User: A histidine, the residue that gives Hpt domains their name, lies in the site on this Hpt domain-containing protein from a Bdellovibrionales bacterium. What suits a 64-residue minibinder against it?

Target: MGDRLSFDRESFMSLIEGDKELFLSLLSLFEDDWPQLVEKIRTGLQKGDKQTVEAMAHRLKGNLRNFYANQAAQLAQQLEDSGKKGELDGKEPILNDLVVLLNQVQADLRLFLKEMN

Starting binder: MDERVRALAERLEEDREALRAMSREERKRVVREYYEEFNDLFAGIDRLPPAFKRFFLRLMVVVP

Backbone model:
């Protein structure tokens, strides 16, 4: 349970150093962006658009690394690699797992923000 | 320091006055574009010192 945190709280707190405005801005950007990135990846997987899968997974990985959400970032890396190699068959389950982690990251970030207030 | 990182910082610094003059919706769009560029540029860097990362994130996403 404790080792299943969706993001590394200590690393993220070291990054933001208590700057709530930075936290709010990053969270707003994340919440606005990740659903559209996921949909573009899903469509790319379905249509064989390897460039979109690679580019959107790469962008999502960067977003997740800002929060030190390393488990989710690792799934995004797998999707990025699939796009780079053009090996897209059977990858939607990885995306589905990533969506579960993205929802967990978002929920945990919102809780952490409340703890700072 | 990577020249792309320097160029991004210079563009952000030059654009801050314009960002302050923009409508809220236009500013949000521009900030999102900078954030996307930051994520694309730094996603492939294995190790980025937290102070550098914080500096660029604050410059991009915290509009005075």
């Amino acid at each position: 349970m404790g080792d299943r945190l969706s993001f590394d709280r200590e690393s993220f707190m070291s990054l933001i150093e208590g700057d709530k405005e930075l936290f709010l801005s990053l969270l707003s950007l994340f919440e606005d962006d990740w659903p559209q990135l996921v949909e573009k990846i899903r469509t790319g997987l379905q249509k064989g658009d390897k460039q979109t899968v690679e580019a959107m997974a790469h962008r999502l990985k960067g977003n997740l690394r800002n929060f030190y959400a390393n488990q989710a970032a690792q799934l995004a890396q797998q999707l990025e690699d699939s796009g780079k190699k053009g090996e897209l068959d059977g990858k939607e389950p990885i995306l589905n797992d990533l969506v579960v982690l993205l929802n967990q990251v978002q929920a945990d970030l919102r809780l952490f923000l409340k703890e700072m207030n | 320091m990577d020249e792309r990182v320097r160029a991004l910082a210079e563009r952000l610094e030059e654009d801050r006055e314009a960002l302050r003059a923009m409508s809220r919706e236009e500013r949000k769009r521009v900030v999102r574009e900078y954030y996307e560029e930051f994520n694309d540029l730094f996603a492939g860097i294995d190790r980025l010192p937290p102070a550098f990362k914080r500096f660029f994130l604050r410059l991009m996403v915290v509009v005075p």

Model: Its second and third helices and their connecting loop face the site. All structures and binding effects here are computed, not measured.

User: What do F38R and I45V do in the binder?

Model: Phe38 and Ile45 only graze target Asn66 and Arg65, respectively. The mutant is predicted to impair binding. It has no reliable placement, perhaps because these side chains support the binder's fold.

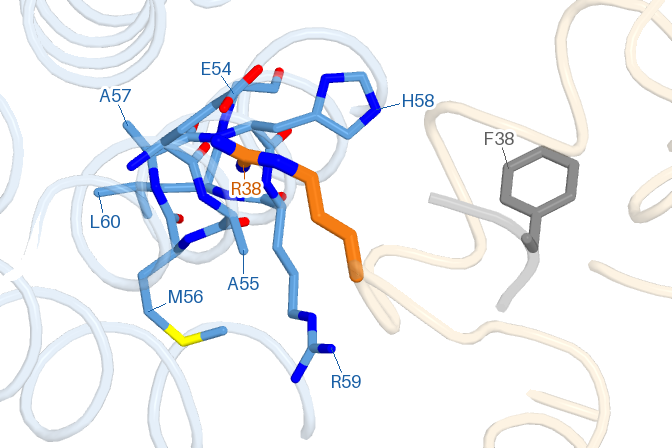
F38R overlaid on the starting pose near target His58 and Arg59, with the old side chain gray, the new orange and target residues blue. Dashes in these pictures mark polar contacts in a single prediction; only those that persist from model to model count as bonds in the text.

User: And R32K with N39L?

Model: In the second helix, Arg32 rests on target Leu29, while Asn39 meets Gly62 and hydrogen-bonds to Asn66. Predicted binding is essentially unchanged, so the start remains the running best. Lys32 gains a salt bridge to target Asp33 and Leu39 trades its hydrogen bond for packing, changes that may cancel.

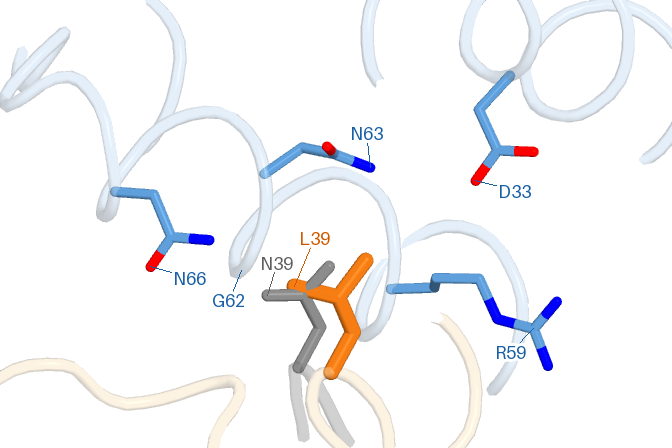
N39L beside target Gly62, Asn63 and Asn66.

User: What about L57A?

Model: Leu57, in the third helix, nestles against target Leu15 and Leu26. This swap alone is predicted to impair binding severely. No dependable pose emerges, probably because alanine cannot fill this hydrophobic patch.

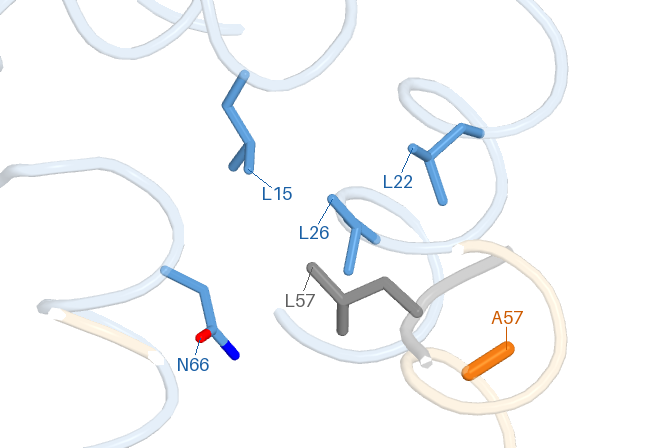
L57A among target Leu15, Leu22 and Leu26.

User: How does E36Q fare?

Model: Glu36 forms a salt bridge with target Arg59 but sits near the like-charged Asp33. The swap is predicted to improve binding and becomes the running best. Gln36 still touches Arg59, and binder Asp46 gains a salt bridge to target Arg65. Relieving the repulsion likely outweighs the lost charge pair.

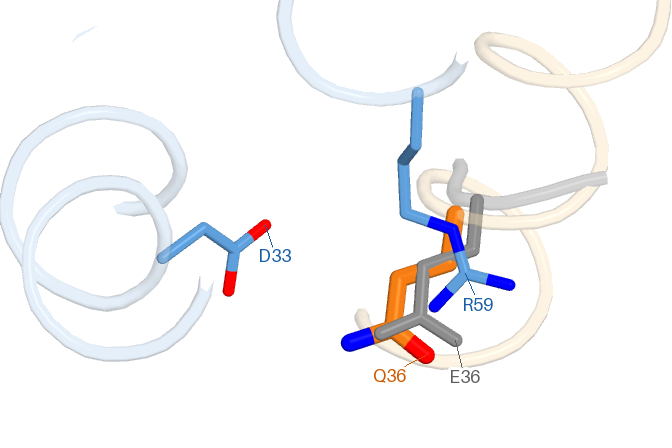
E36Q with target Asp33 and Arg59.

User: Suppose we add D40S and D46Q?

Model: Asp40 pairs with target Arg59 and makes a backbone hydrogen bond to His58; Asp46, in the loop, pairs with Arg65. Together the swaps are predicted to impair binding sharply. The backbone bond survives but both salt bridges vanish, suggesting that these arginines favor acidic partners.

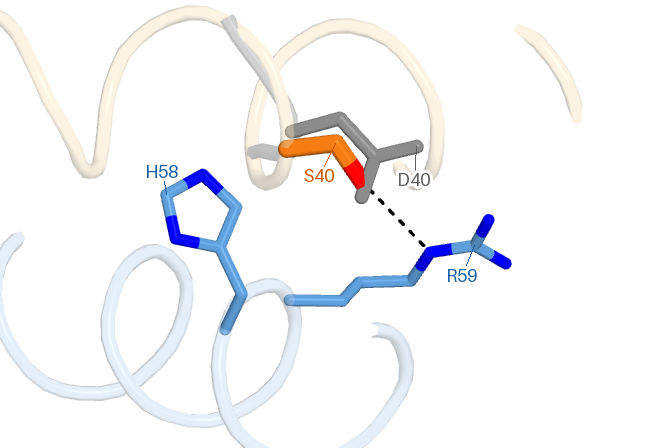
D40S beside target His58 and Arg59.

User: What happens with F38V and I45F?

Model: The original residues just brush target Asn66 and Arg65. This pair is predicted to impair binding. Val38 makes no lasting contact, Phe45 stays marginal, and binder Arg32 loses target Leu29 and Asp33, so the second helix may have shifted.

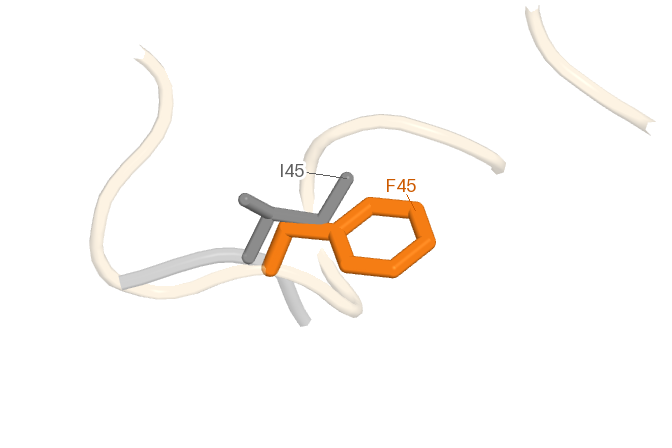
I45F, with no target residue near enough to draw.

User: And F42L plus R54H?

Model: Phe42 skims target Arg65. Arg54, in the third helix, hydrogen-bonds to the backbone of target Ser14 and Leu15 and pairs with Glu17. The mutant is predicted to impair binding. Leu42 gains a backbone bond to Arg65, but the shorter, mostly neutral His54 loses Ser14 and the salt bridge, a plausible cost.

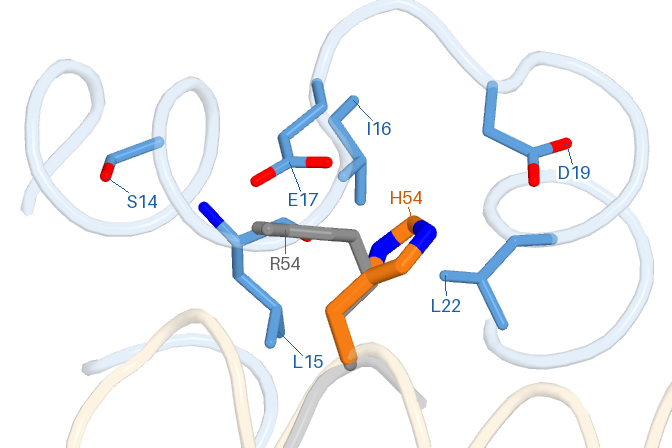
R54H near target Ser14, Leu15 and Glu17.

User: What comes of I45D with L57F?

Model: Ile45 hardly reaches target Arg65, while Leu57 sits on Leu15 and Leu26. These swaps are predicted to improve binding, and both enter the running best. Asp45 has no stable contact; Phe57 lies against target Leu22, Leu26 and Asn66. The ring may fill the patch better, though its contribution isn't isolated.

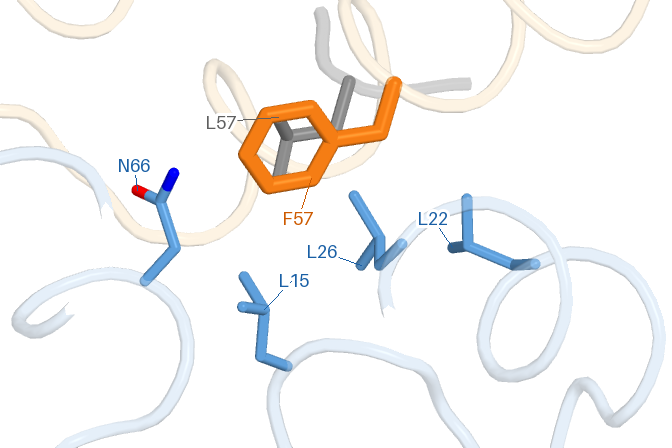
L57F among target Leu22, Leu26 and Asn66.

User: How about D40W and A43N?

Model: Asp40 pairs with target Arg59. Ala43, in the loop, tucks against His58 and Lys61 and makes a backbone bond to Arg65. Replacing both is predicted to impair binding. Trp40 reaches target Ala55 and Asn43 bonds to the His58 backbone, which apparently cannot offset losing the Arg59 and Arg65 links.

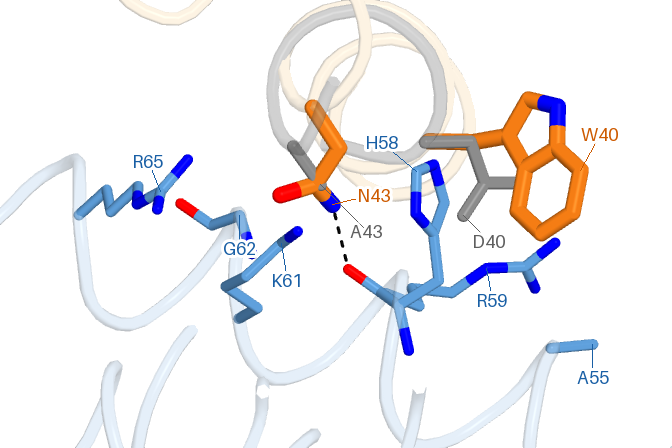
D40W and A43N around target His58, Arg59 and Lys61.

User: What of R32M with P64M?

Model: Arg32 touches target Leu29 and pairs with Asp33; the terminal Pro64 has no consistent partner. The combination is predicted to improve binding greatly, making it the running best. Met32 spreads over target Leu29, Asp32 and Asp33, and Met64 grazes Ser25 and Leu29. Binder Lys28 and Gln36 gain hydrogen bonds to target Ser28 and Asp33, respectively. Nonpolar cover for Leu29 may help, but neither swap can take sole credit.

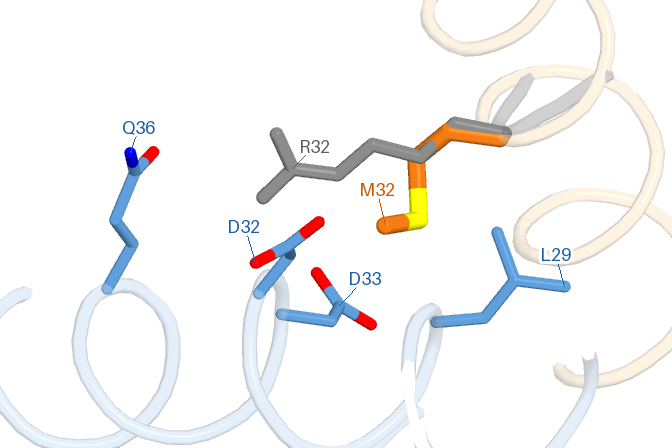
R32M against target Leu29, Asp32 and Asp33.

User: And F38H with R47P?

Model: Phe38 skims target Asn66, and Arg47, in the loop, has no regular contact. This mutant is predicted to impair binding badly. Its placement is uncertain; a more polar ring or a stiffened loop could disturb the fold.

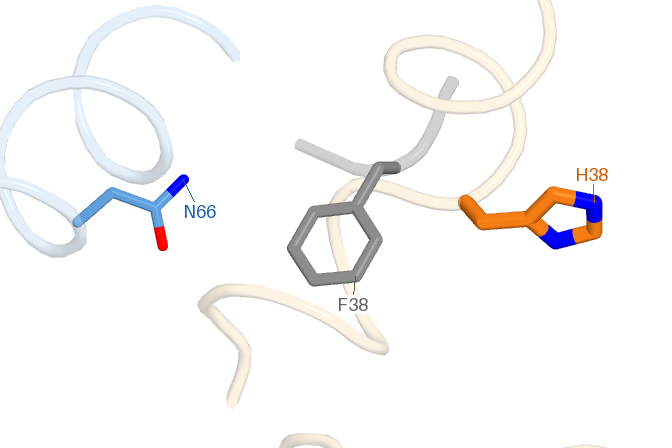
F38H near target Asn66.

User: Does V5L matter?

Model: Val5, in the first helix, stays clear of the target. The swap leaves predicted binding about level and isn't kept. Leu5 likewise stays clear, which probably explains the indifference.

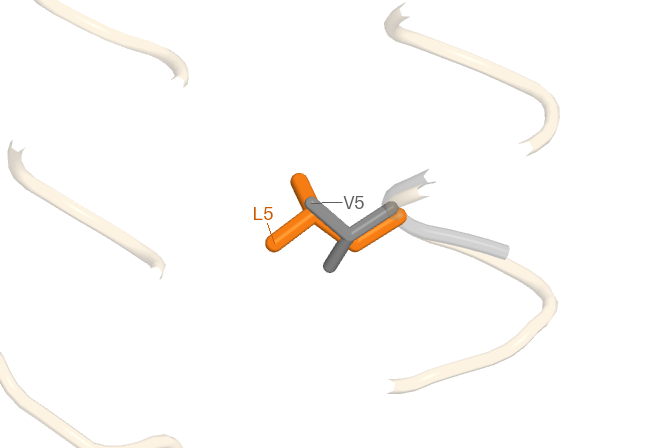
V5L, with no target residue in drawing range.

User: What do E13K and A43G give?

Model: Glu13 lies off the interface in the first helix; Ala43 touches target His58 and Lys61. They are jointly predicted to impair binding. Lys13 finds no partner, and Gly43 keeps the backbone bond to target Arg65 but loses the packing, the more obvious suspect.

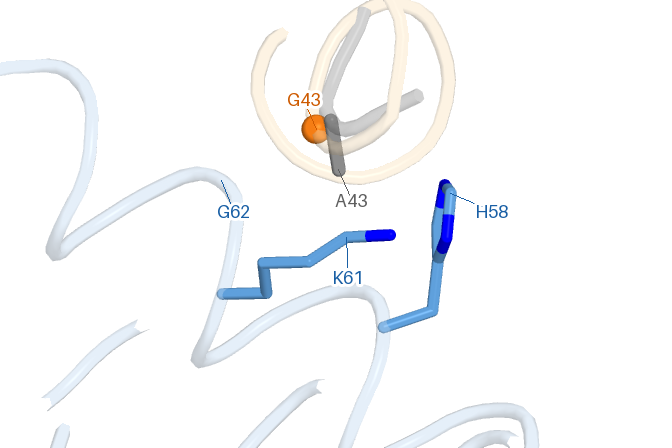
A43G beside target His58, Lys61 and Gly62.

User: And P50V with K53N?

Model: Early in the third helix, Pro50 brushes target Leu15 and Tyr68, and Lys53 hydrogen-bonds to Asn66. The swaps are predicted to impair binding heavily. Val50 meets Leu15, but Asn66 loses its bonds to both position 53 and binder Tyr35. Asparagine may be too short, or proline may help shape the helix's start.

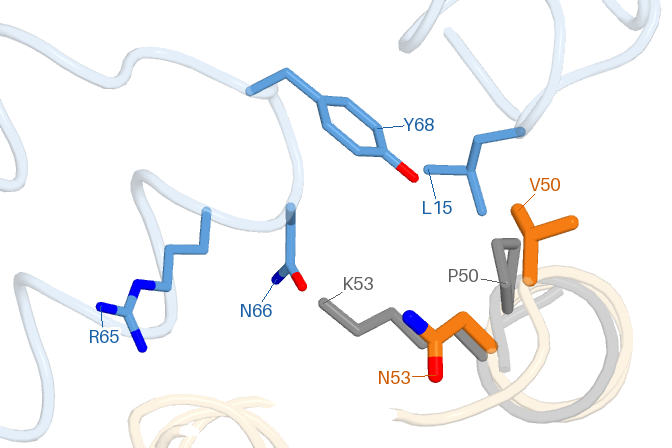
P50V and K53N near target Leu15, Asn66 and Tyr68.

User: How do R54K and M64Q compare?

Model: Arg54 bonds to the backbone of target Ser14 and Leu15 and pairs with Glu17; Met64 grazes Ser25 and Leu29. The mutant is predicted to impair binding. Lys54 keeps the salt bridge but drops the backbone bonds, and Gln64 leaves Leu29. Charge alone may not replace arginine's branched hydrogen-bonding tip.

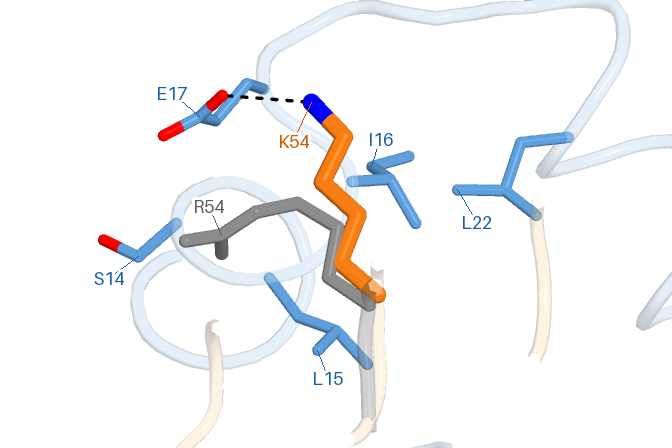
R54K near target Ser14, Leu15 and Glu17.

User: What about D40S alongside R58Y?

Model: Asp40 pairs with target Arg59, and binder Arg58 with target Glu17 and Asp19. Swapping both is predicted to impair binding steeply. Ser40 retains only its backbone bond to target His58, and Tyr58 merely brushes Leu22. Lost charge pairing on both helices is the likely cause.

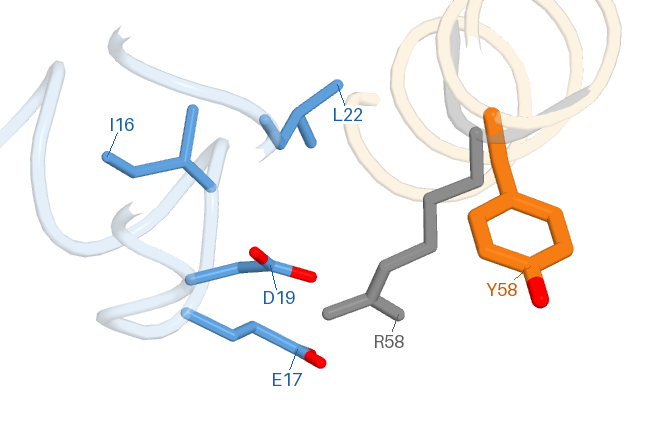
R58Y near target Glu17, Asp19 and Leu22.

User: And A43G by itself?

Model: Ala43 fits against target His58 and Lys61, with a backbone bond to Arg65. Even alone, this swap is predicted to impair binding. Gly43 only skims target Lys61 and Gly62, so the methyl group probably supplies packing and steadies the loop.

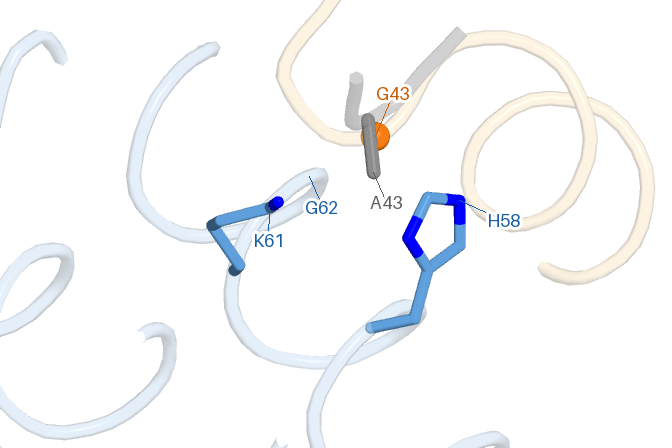
A43G with target His58, Lys61 and Gly62.

User: What follows from M32F and D46Y?

Model: Met32 covers target Leu29, Asp32 and Asp33, while Asp46 pairs with Arg65. These are predicted to impair binding by a wide margin. Phe32 keeps the aspartates but loses Leu29, and Tyr46 makes no lasting contact. Either loss could be responsible.

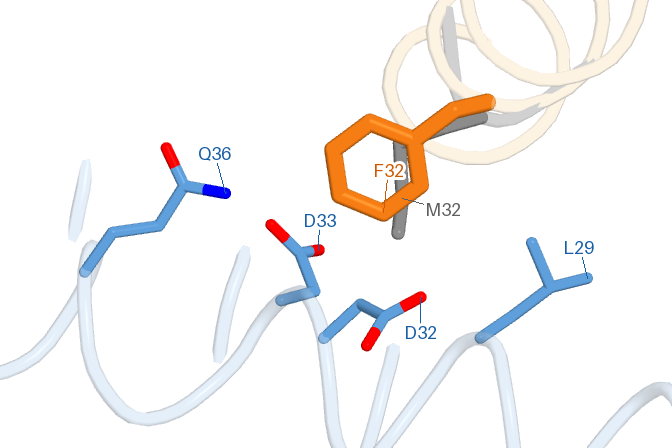
M32F beside target Leu29, Asp32 and Asp33.

User: And Y35W with G44Y?

Model: Tyr35, in the second helix, lies on target Leu26 and Leu29 and hydrogen-bonds to Asn63 and Asn66. Gly44, in the loop, skirts target His58, Lys61 and Arg65. The pair is predicted to impair binding strongly. Trp35 adds target Asp33 and Phe67 but loses the Asn66 bond, and Tyr44 leans on His58. The extra bulk may distort the fit.

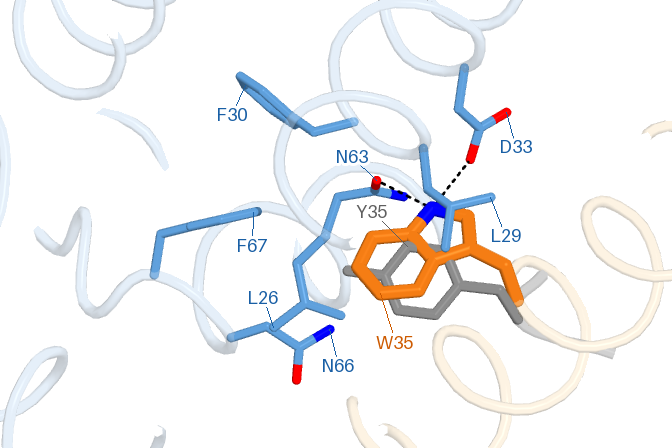
Y35W among target Leu26, Leu29, Asn63 and Asn66.

User: Which design comes out best, and what does this target want?

Model: The best carries R32M, E36Q, I45D, L57F and P64M. It is predicted to improve binding greatly over the start, with a confidently modelled interface.

Its sequence: MDERVRALAERLEEDREALRAMSREERKRVVMEYYQEFNDLFAGDDRLPPAFKRFFFRLMVVVM

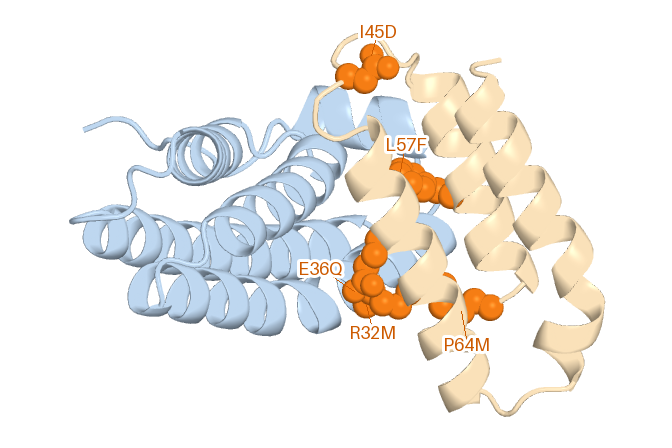
The final complex, target pale blue and binder pale orange, with side chains changed from the start as orange spheres.

The predictions favor a hydrophobic center, with binder Phe57 and Tyr35 on target Leu26 and Met32 on Leu29. Binder Tyr35, Asn39 and Lys53 offer hydrogen bonds to target Asn66. Around this, they favor complementary charges: binder Asp40 and Asp46 facing target Arg59 and Arg65, and binder Arg54 and Arg58 facing target Glu17 and Asp19.

Single swaps give the firmest guidance: a large hydrophobic side chain at binder position 57, neutral glutamine at 36 beside target Asp33, and alanine over glycine at 43. More tentatively, paired swaps argue against replacing Phe38, removing the charges at 40, 46, 54 and 58, or adding bulk at 35 and 44.